The target is a DUF4258 domain-containing protein from the Bacteroidota/Chlorobiota group.

Target sequence: MYNRILYKDHGEAKRREEELSTDEVRAILETGLILRRYPEDTPFPSSLVLGWMDEPARLGTYEKGRPIHIVTADDDEKETTWIITVYEPDPDEWIDQFRWRSRWTSKENTWRE

Starting minibinder: SKKKKLRKEFDKSLKKAKALLKKIKASGKGPTFEQMKELRKLQRRQAEIVEELGDEELLEKAMDIFFDANRFLMEEYGMALEKDPEKIYR

Co-folded model of the target and the binder:
């Protein structure tokens, strides 16, 4: 993660929708758990980060507070981290304390059920 | 010229990626493995052309489609552009 953090329109809108300041997003990126790295993503490598806000969650109630997922993309040439999106993960779609997707399609990418 | 030819190839690749993503979004279900493979192939070619030309405007266009695809797949299906779907299944 780089010190320079930028948002495009969607990432900015999602941050506001989740009522997180830019400082709160930065804190999650600095202290959160990197759940996945996607080094082959082009033009920029991306990551999924999980963090927790010390506030009530909106989609459930959890011991650790409010879970937040942040998807980032790193422009290594400009030393810039882009915020692709921000959301509170849905407990129906994420398991193991929001670290794993509960369902995913096969190689034909067809959802089962 | 070589630059003009590559720019035309970039525009074609970008158009195909946008059309493919639109089709994925309209399907009401996640992308097929072949659709993901094709999308990654198109994006890789765009990045190669951007690197060859050093063109910041083309980089911005490639970023827009990459961000659109990544946010949609993650938000709707919990899919980053991970190549191995079995690493996501748990």

All structures and binding outcomes here are computed predictions, not measurements.

Consider E56Q, in the binder's third helix. Relative to the starting design, predicted affinity is lowered. Binder Glu56 forms a salt bridge with target Lys78, and with the neutral amide the binder cannot be placed reliably. The charge pair may help hold this interface together, and Glu56 stays.

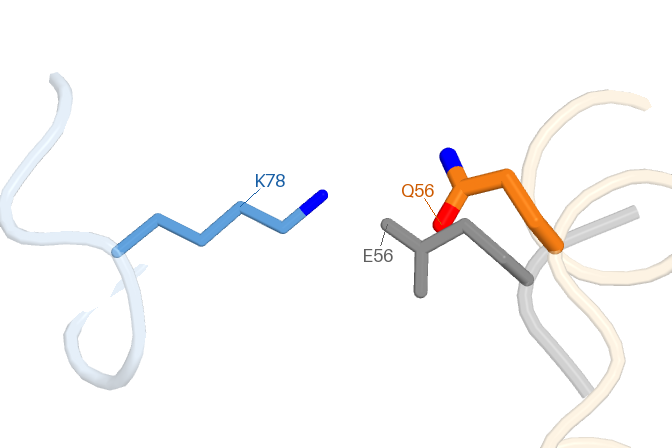
E56Q beside target Lys78, with the old side chain in gray, the new one in orange and the target in blue. Each close-up shows one of several predicted models, with close polar atoms joined by dashes; a bond that most other predictions lack is treated as absent in the text.

The next candidate carries M63V and is predicted to underperform the starting design. Met63, on binder helix 3, lies against target Lys8, Phe44 and Trp82. Valine gives no dependable binding mode, perhaps because it is too short to reach these partners and less suited to a helix.

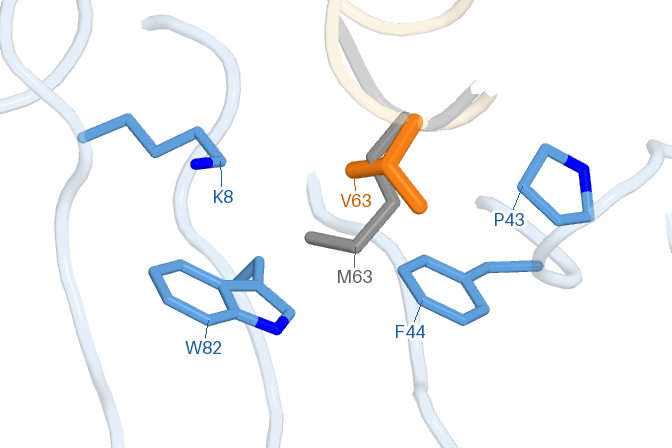
M63V among target Lys8, Pro43, Phe44 and Trp82.

With I88Y, in the binder's C-terminal loop, the result is a much tighter predicted binder. Ile88 only grazes target Trp100, whereas tyrosine rests against target Arg36, plausibly because an aromatic ring suits the guanidinium group. Elsewhere, binder Gln43 gains a backbone hydrogen bond with target Thr42, and binder Met74 leaves target Leu48. I88Y is carried forward.

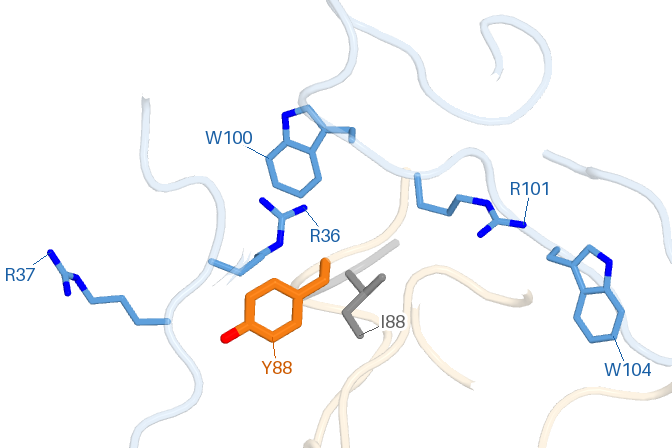
I88Y with target Arg36, Arg37, Trp100, Arg101 and Trp104.

Following F66R, modelled binding is sharply reduced from the best design so far. Phe66, on binder helix 3, covers target Asp41, Thr42, Pro43, Ala73 and Ile84. Arginine leaves the complex poorly defined, which suggests that this largely nonpolar patch takes a charged group badly.

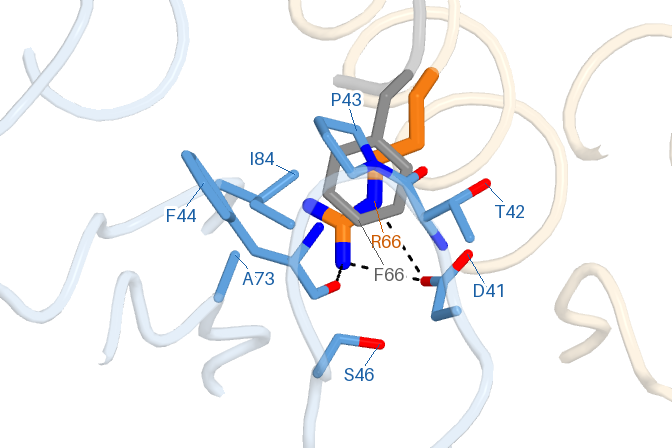
F66R with target Asp41 through Phe44, Ser46, Ala73 and Ile84.

Carrying Y77H, the binder is greatly impaired in predicted binding. Both residues, at the end of helix 3, make a backbone hydrogen bond with target Arg101, while binder Met74 trades target Tyr38 for Leu48. These small changes do not explain so large a loss.

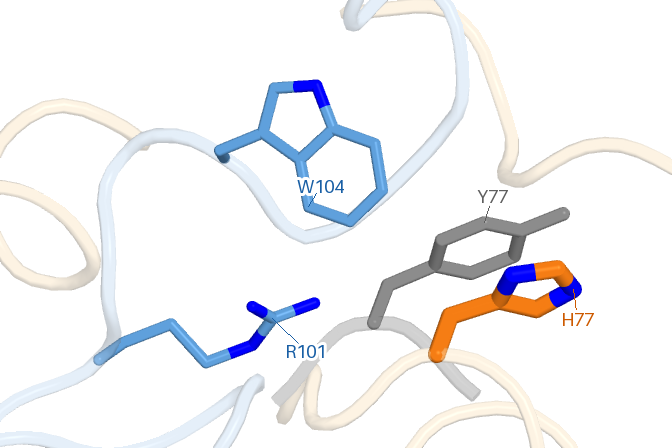
Y77H near target Arg101 and Trp104.

Take Y89D, in the binder's terminal loop. Computed affinity falls far below that of the best design so far. Tyr89 lies along target Arg101 and Arg103, but aspartate merely brushes target Leu35, and binder Leu59 loses target Phe44. The arginines seem better served here by a broad ring than by a short acid.

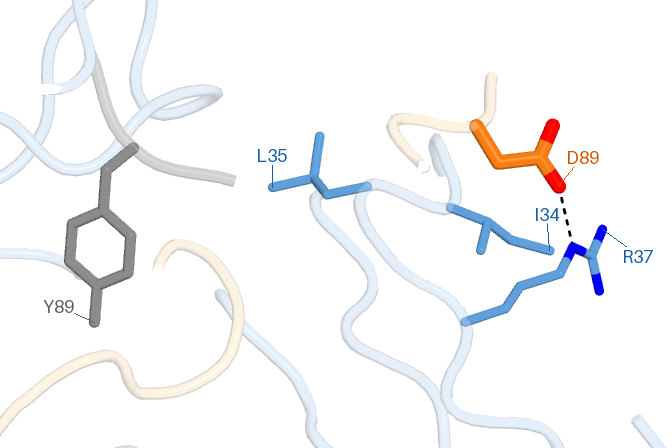
Y89D near target Ile34, Leu35 and Arg37, with the old binder laid onto the new pose.

The candidate bearing Y88L is predicted to underperform by a wide margin. Tyrosine's packing against target Arg36 gives way to glancing contact with target Arg36 and Trp100. Both leucine and isoleucine trail tyrosine at this loop position, so hydrophobicity alone is apparently not enough.

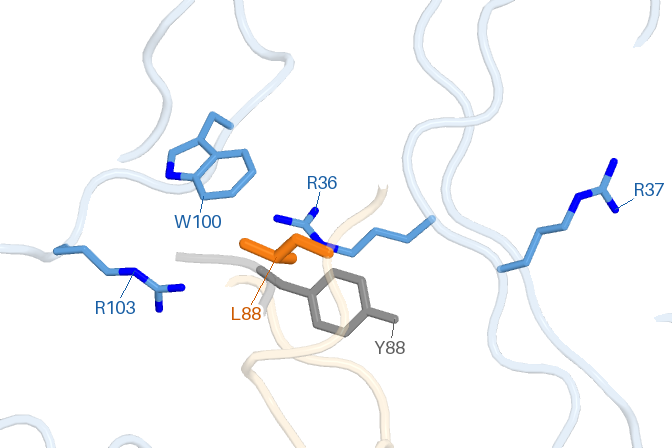
Y88L with target Arg36, Arg37, Trp100 and Arg103.

With E82G, in the loop after helix 3, the binder is expected to bind much more tightly. Glutamate skims target Tyr38, and glycine is only lightly in touch with target Tyr38, Glu40 and Asp41. The larger change is elsewhere: binder Gln43 now hydrogen-bonds to target Asp41 and the Thr42 backbone and nestles against Thr42, while binder Phe66 leaves target Asp41, Thr42 and Pro43. Glycine's backbone freedom may allow this reseating. E82G is kept alongside I88Y.

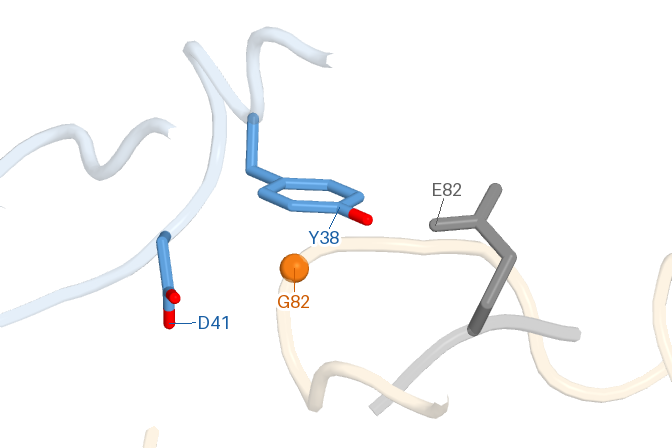
E82G near target Tyr38 and Asp41, with the old binder laid onto the new pose.

Following E56Q on this new background, predicted binding is essentially unaltered. The salt bridge to target Lys78 becomes a hydrogen bond, and target Lys8 loses its bridge to binder Glu60 but gains contact with binder Phe67. The interface may now depend less on the charge at position 56. Glu56 is retained.

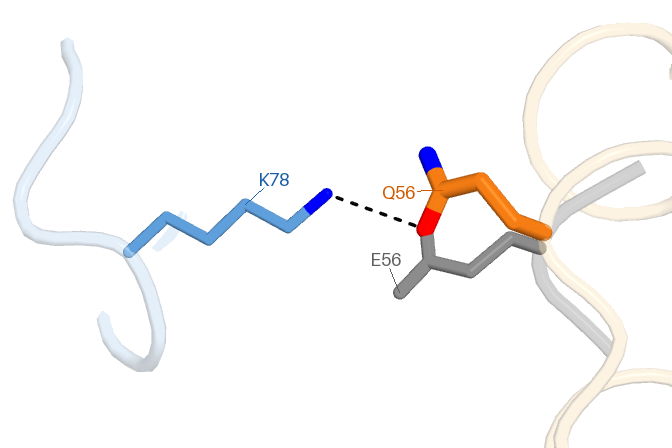
E56Q beside target Lys78.

Carrying F33Y, in helix 2, the binder is about unchanged in modelled binding. Neither ring makes lasting contact with the target, so the hydroxyl probably has little to do. Binder Phe67 picks up target Lys8, while binder Met63 and Tyr77 lose target Pro43 and Trp111, respectively. The mutation is not kept.

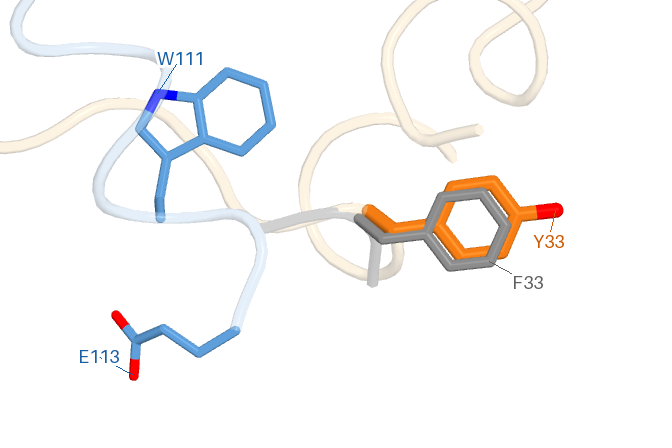
F33Y with target Trp111 and Glu113.

Consider Q43Y, also in helix 2. Predicted affinity is greatly lowered. Tyrosine still leans on target Thr42 but loses glutamine's hydrogen bonds to target Asp41 and the Thr42 backbone, which likely need the compact amide. Binder Phe66 returns to that target loop, and binder Met63, Phe67 and Met74 each give up some packing.

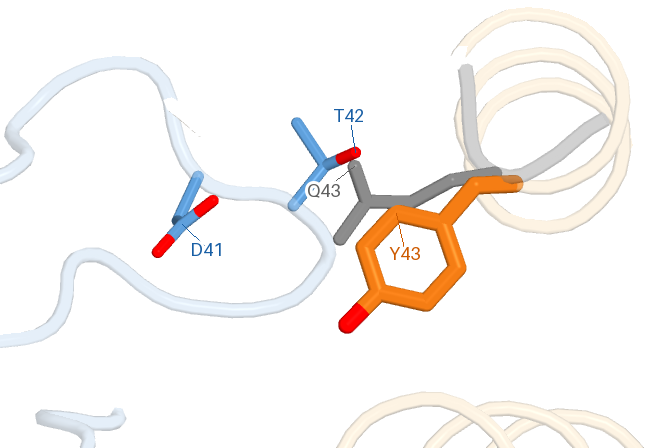
Q43Y against target Asp41 and Thr42.

The candidate with D68I, on helix 3, is predicted to underperform the best design so far. Asp68 scarcely reaches target His10, and isoleucine finds no stable partner, so the cost may be indirect. Binder Gln43 loses its hydrogen bond to target Asp41, binder Phe66 moves back onto that loop, and binder Met63 and Phe67 lose target Pro43 and Phe44, respectively.

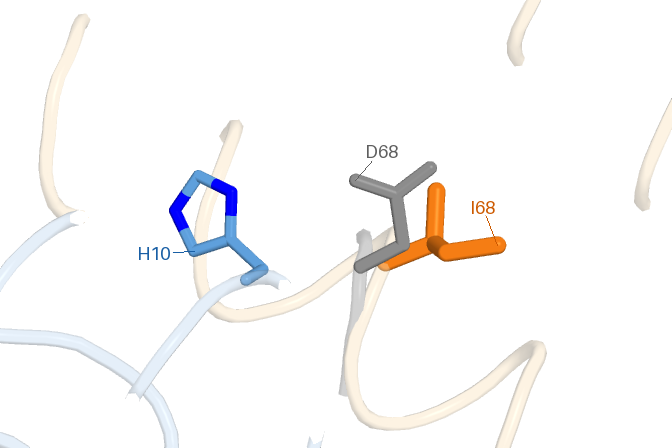
D68I near target His10.

With G82K, the result is a much looser predicted binder. Glycine's light contacts around target Tyr38 are replaced by a faint one to target Trp111, and the binder shifts. Binder Gln43 lets go of target Asp41 and Thr42 as binder Phe66 takes over, as though a side chain at position 82 undoes the seating that glycine allows.

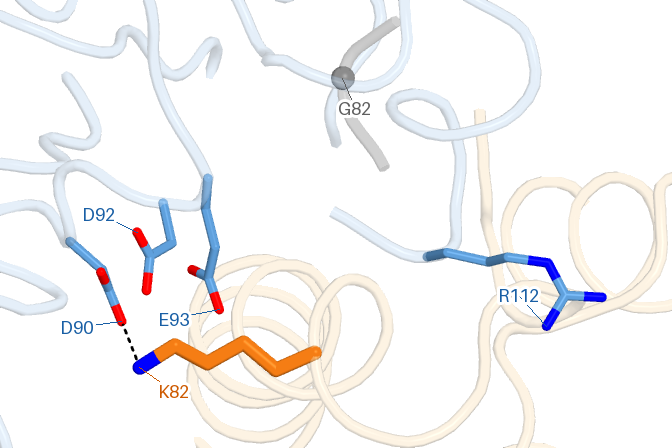
G82K with target Asp90, Asp92, Glu93 and Arg112, with the old binder laid onto the new pose.

Following M63H, computed binding is greatly reduced. Binder Met63 fits among target Lys8, Pro43, Phe44 and Trp82, and histidine, like valine, yields no trustworthy placement. Together they suggest that this site needs a long, flexible, nonpolar side chain.

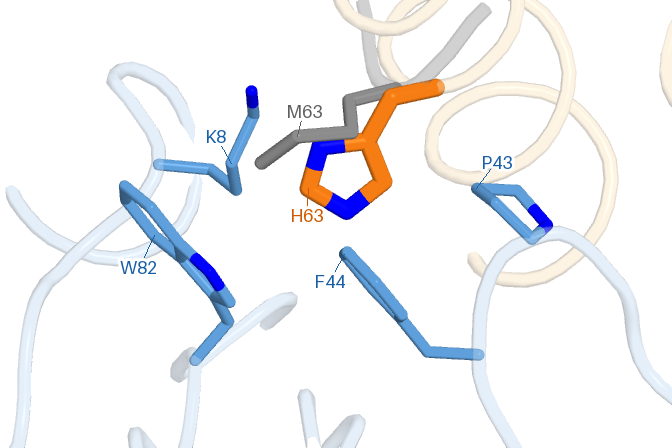
M63H among target Lys8, Pro43, Phe44 and Trp82.

Carrying R40E, in helix 2, the binder is severely impaired in predicted binding. Binder Arg40 forms a salt bridge with target Glu40, and the mutation puts two acids close together. Repulsion probably drives the accompanying shift, in which binder Phe66 again replaces Gln43 at target Asp41 and Thr42.

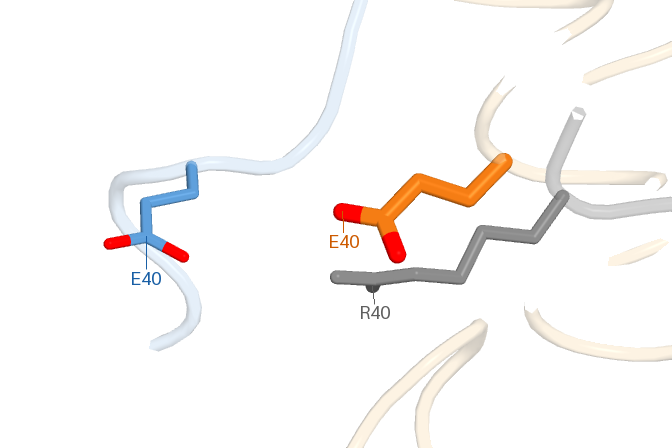
The binder's R40E beside target Glu40.

Take R71A, on helix 3. Relative to the best design so far, predicted affinity is raised. Arg71 contacts target His10 and Thr85, while alanine keeps only Thr85. Binder Phe67 gains target Lys8, and binder Tyr77 loses target Trp111. Alanine may relieve crowding or remove an unfavorable charge near target Lys14, though the contacts do not settle this. R71A is carried forward.

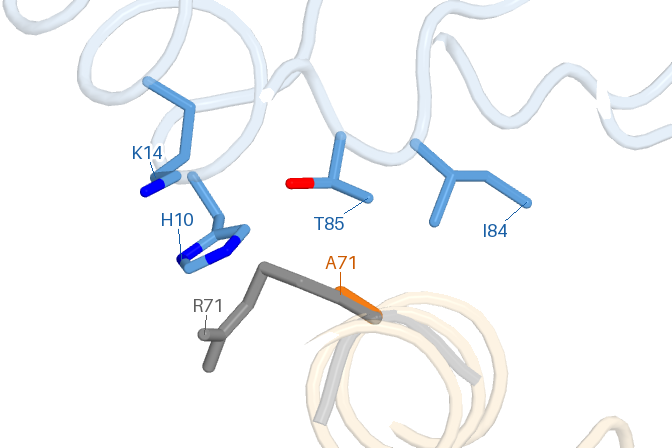
R71A with target His10, Lys14, Ile84 and Thr85.

The candidate carrying G82A is predicted to underperform the best design so far. Alanine still grazes target Tyr38 but exchanges glycine's slight contacts with target Glu40 and Asp41 for Trp111. The binder shifts, and its Phe66 once more displaces its Gln43 from target Asp41 and Thr42. Even a methyl group seems too much for this loop position.

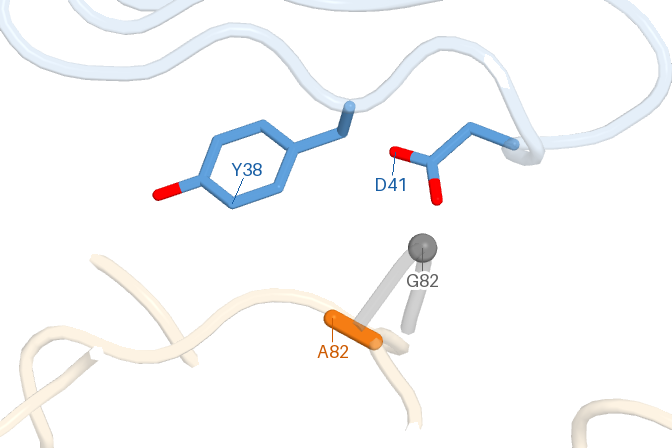
G82A near target Tyr38 and Asp41, with the old binder laid onto the new pose.

The best design overall is R71A/E82G/I88Y, with a confidently modelled interface and far better predicted binding than the start.

Its sequence: SKKKKLRKEFDKSLKKAKALLKKIKASGKGPTFEQMKELRKLQRRQAEIVEELGDEELLEKAMDIFFDANAFLMEEYGMALGKDPEKYYR

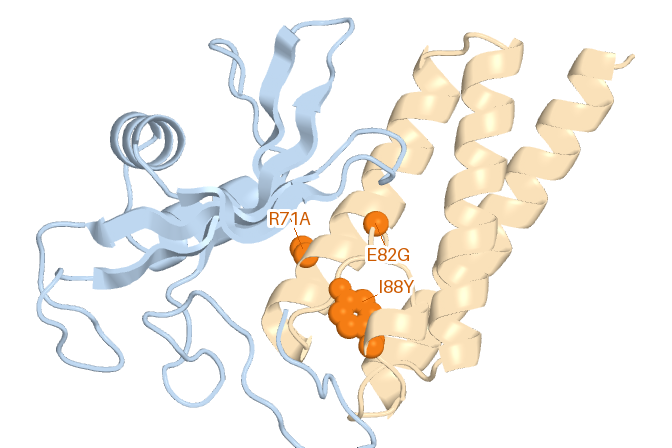
The final complex, with the target in pale blue, the binder in pale orange and the side chains that differ from the start as orange spheres.

The predictions favor a binder whose third helix supplies a nonpolar core: a flexible Met63 against target Lys8, Phe44 and Trp82, an aromatic Phe67 reaching target Ala73 and Ile84, and Leu59 and Met74 on either side. Polar partners surround it. Binder Glu56 pairs with target Lys78, binder Glu60 and Asp64 with target Lys8, binder Asn70 with target Asp41, and binder Glu75 with target His10 and Thr85. At binder position 71, small alanine is preferred to arginine.

On helix 2, they favor the Gln43 amide for target Asp41 and Thr42, and positive charge facing target Glu40, whose partner in the final model is binder Arg44. The binder's terminal loop does best with glycine at 82 and tyrosines at 88 and 89, with Tyr88 ending up against target Trp111. The binder changes to avoid are a side chain at 82, an acid at 40 or 89, an aliphatic residue at 88, tyrosine at 43, and valine or histidine at 63. Binder Phe66, Asp68 and Tyr77 are also best left alone: none is a main contact in the final model, yet the replacement tried at each lowers predicted binding.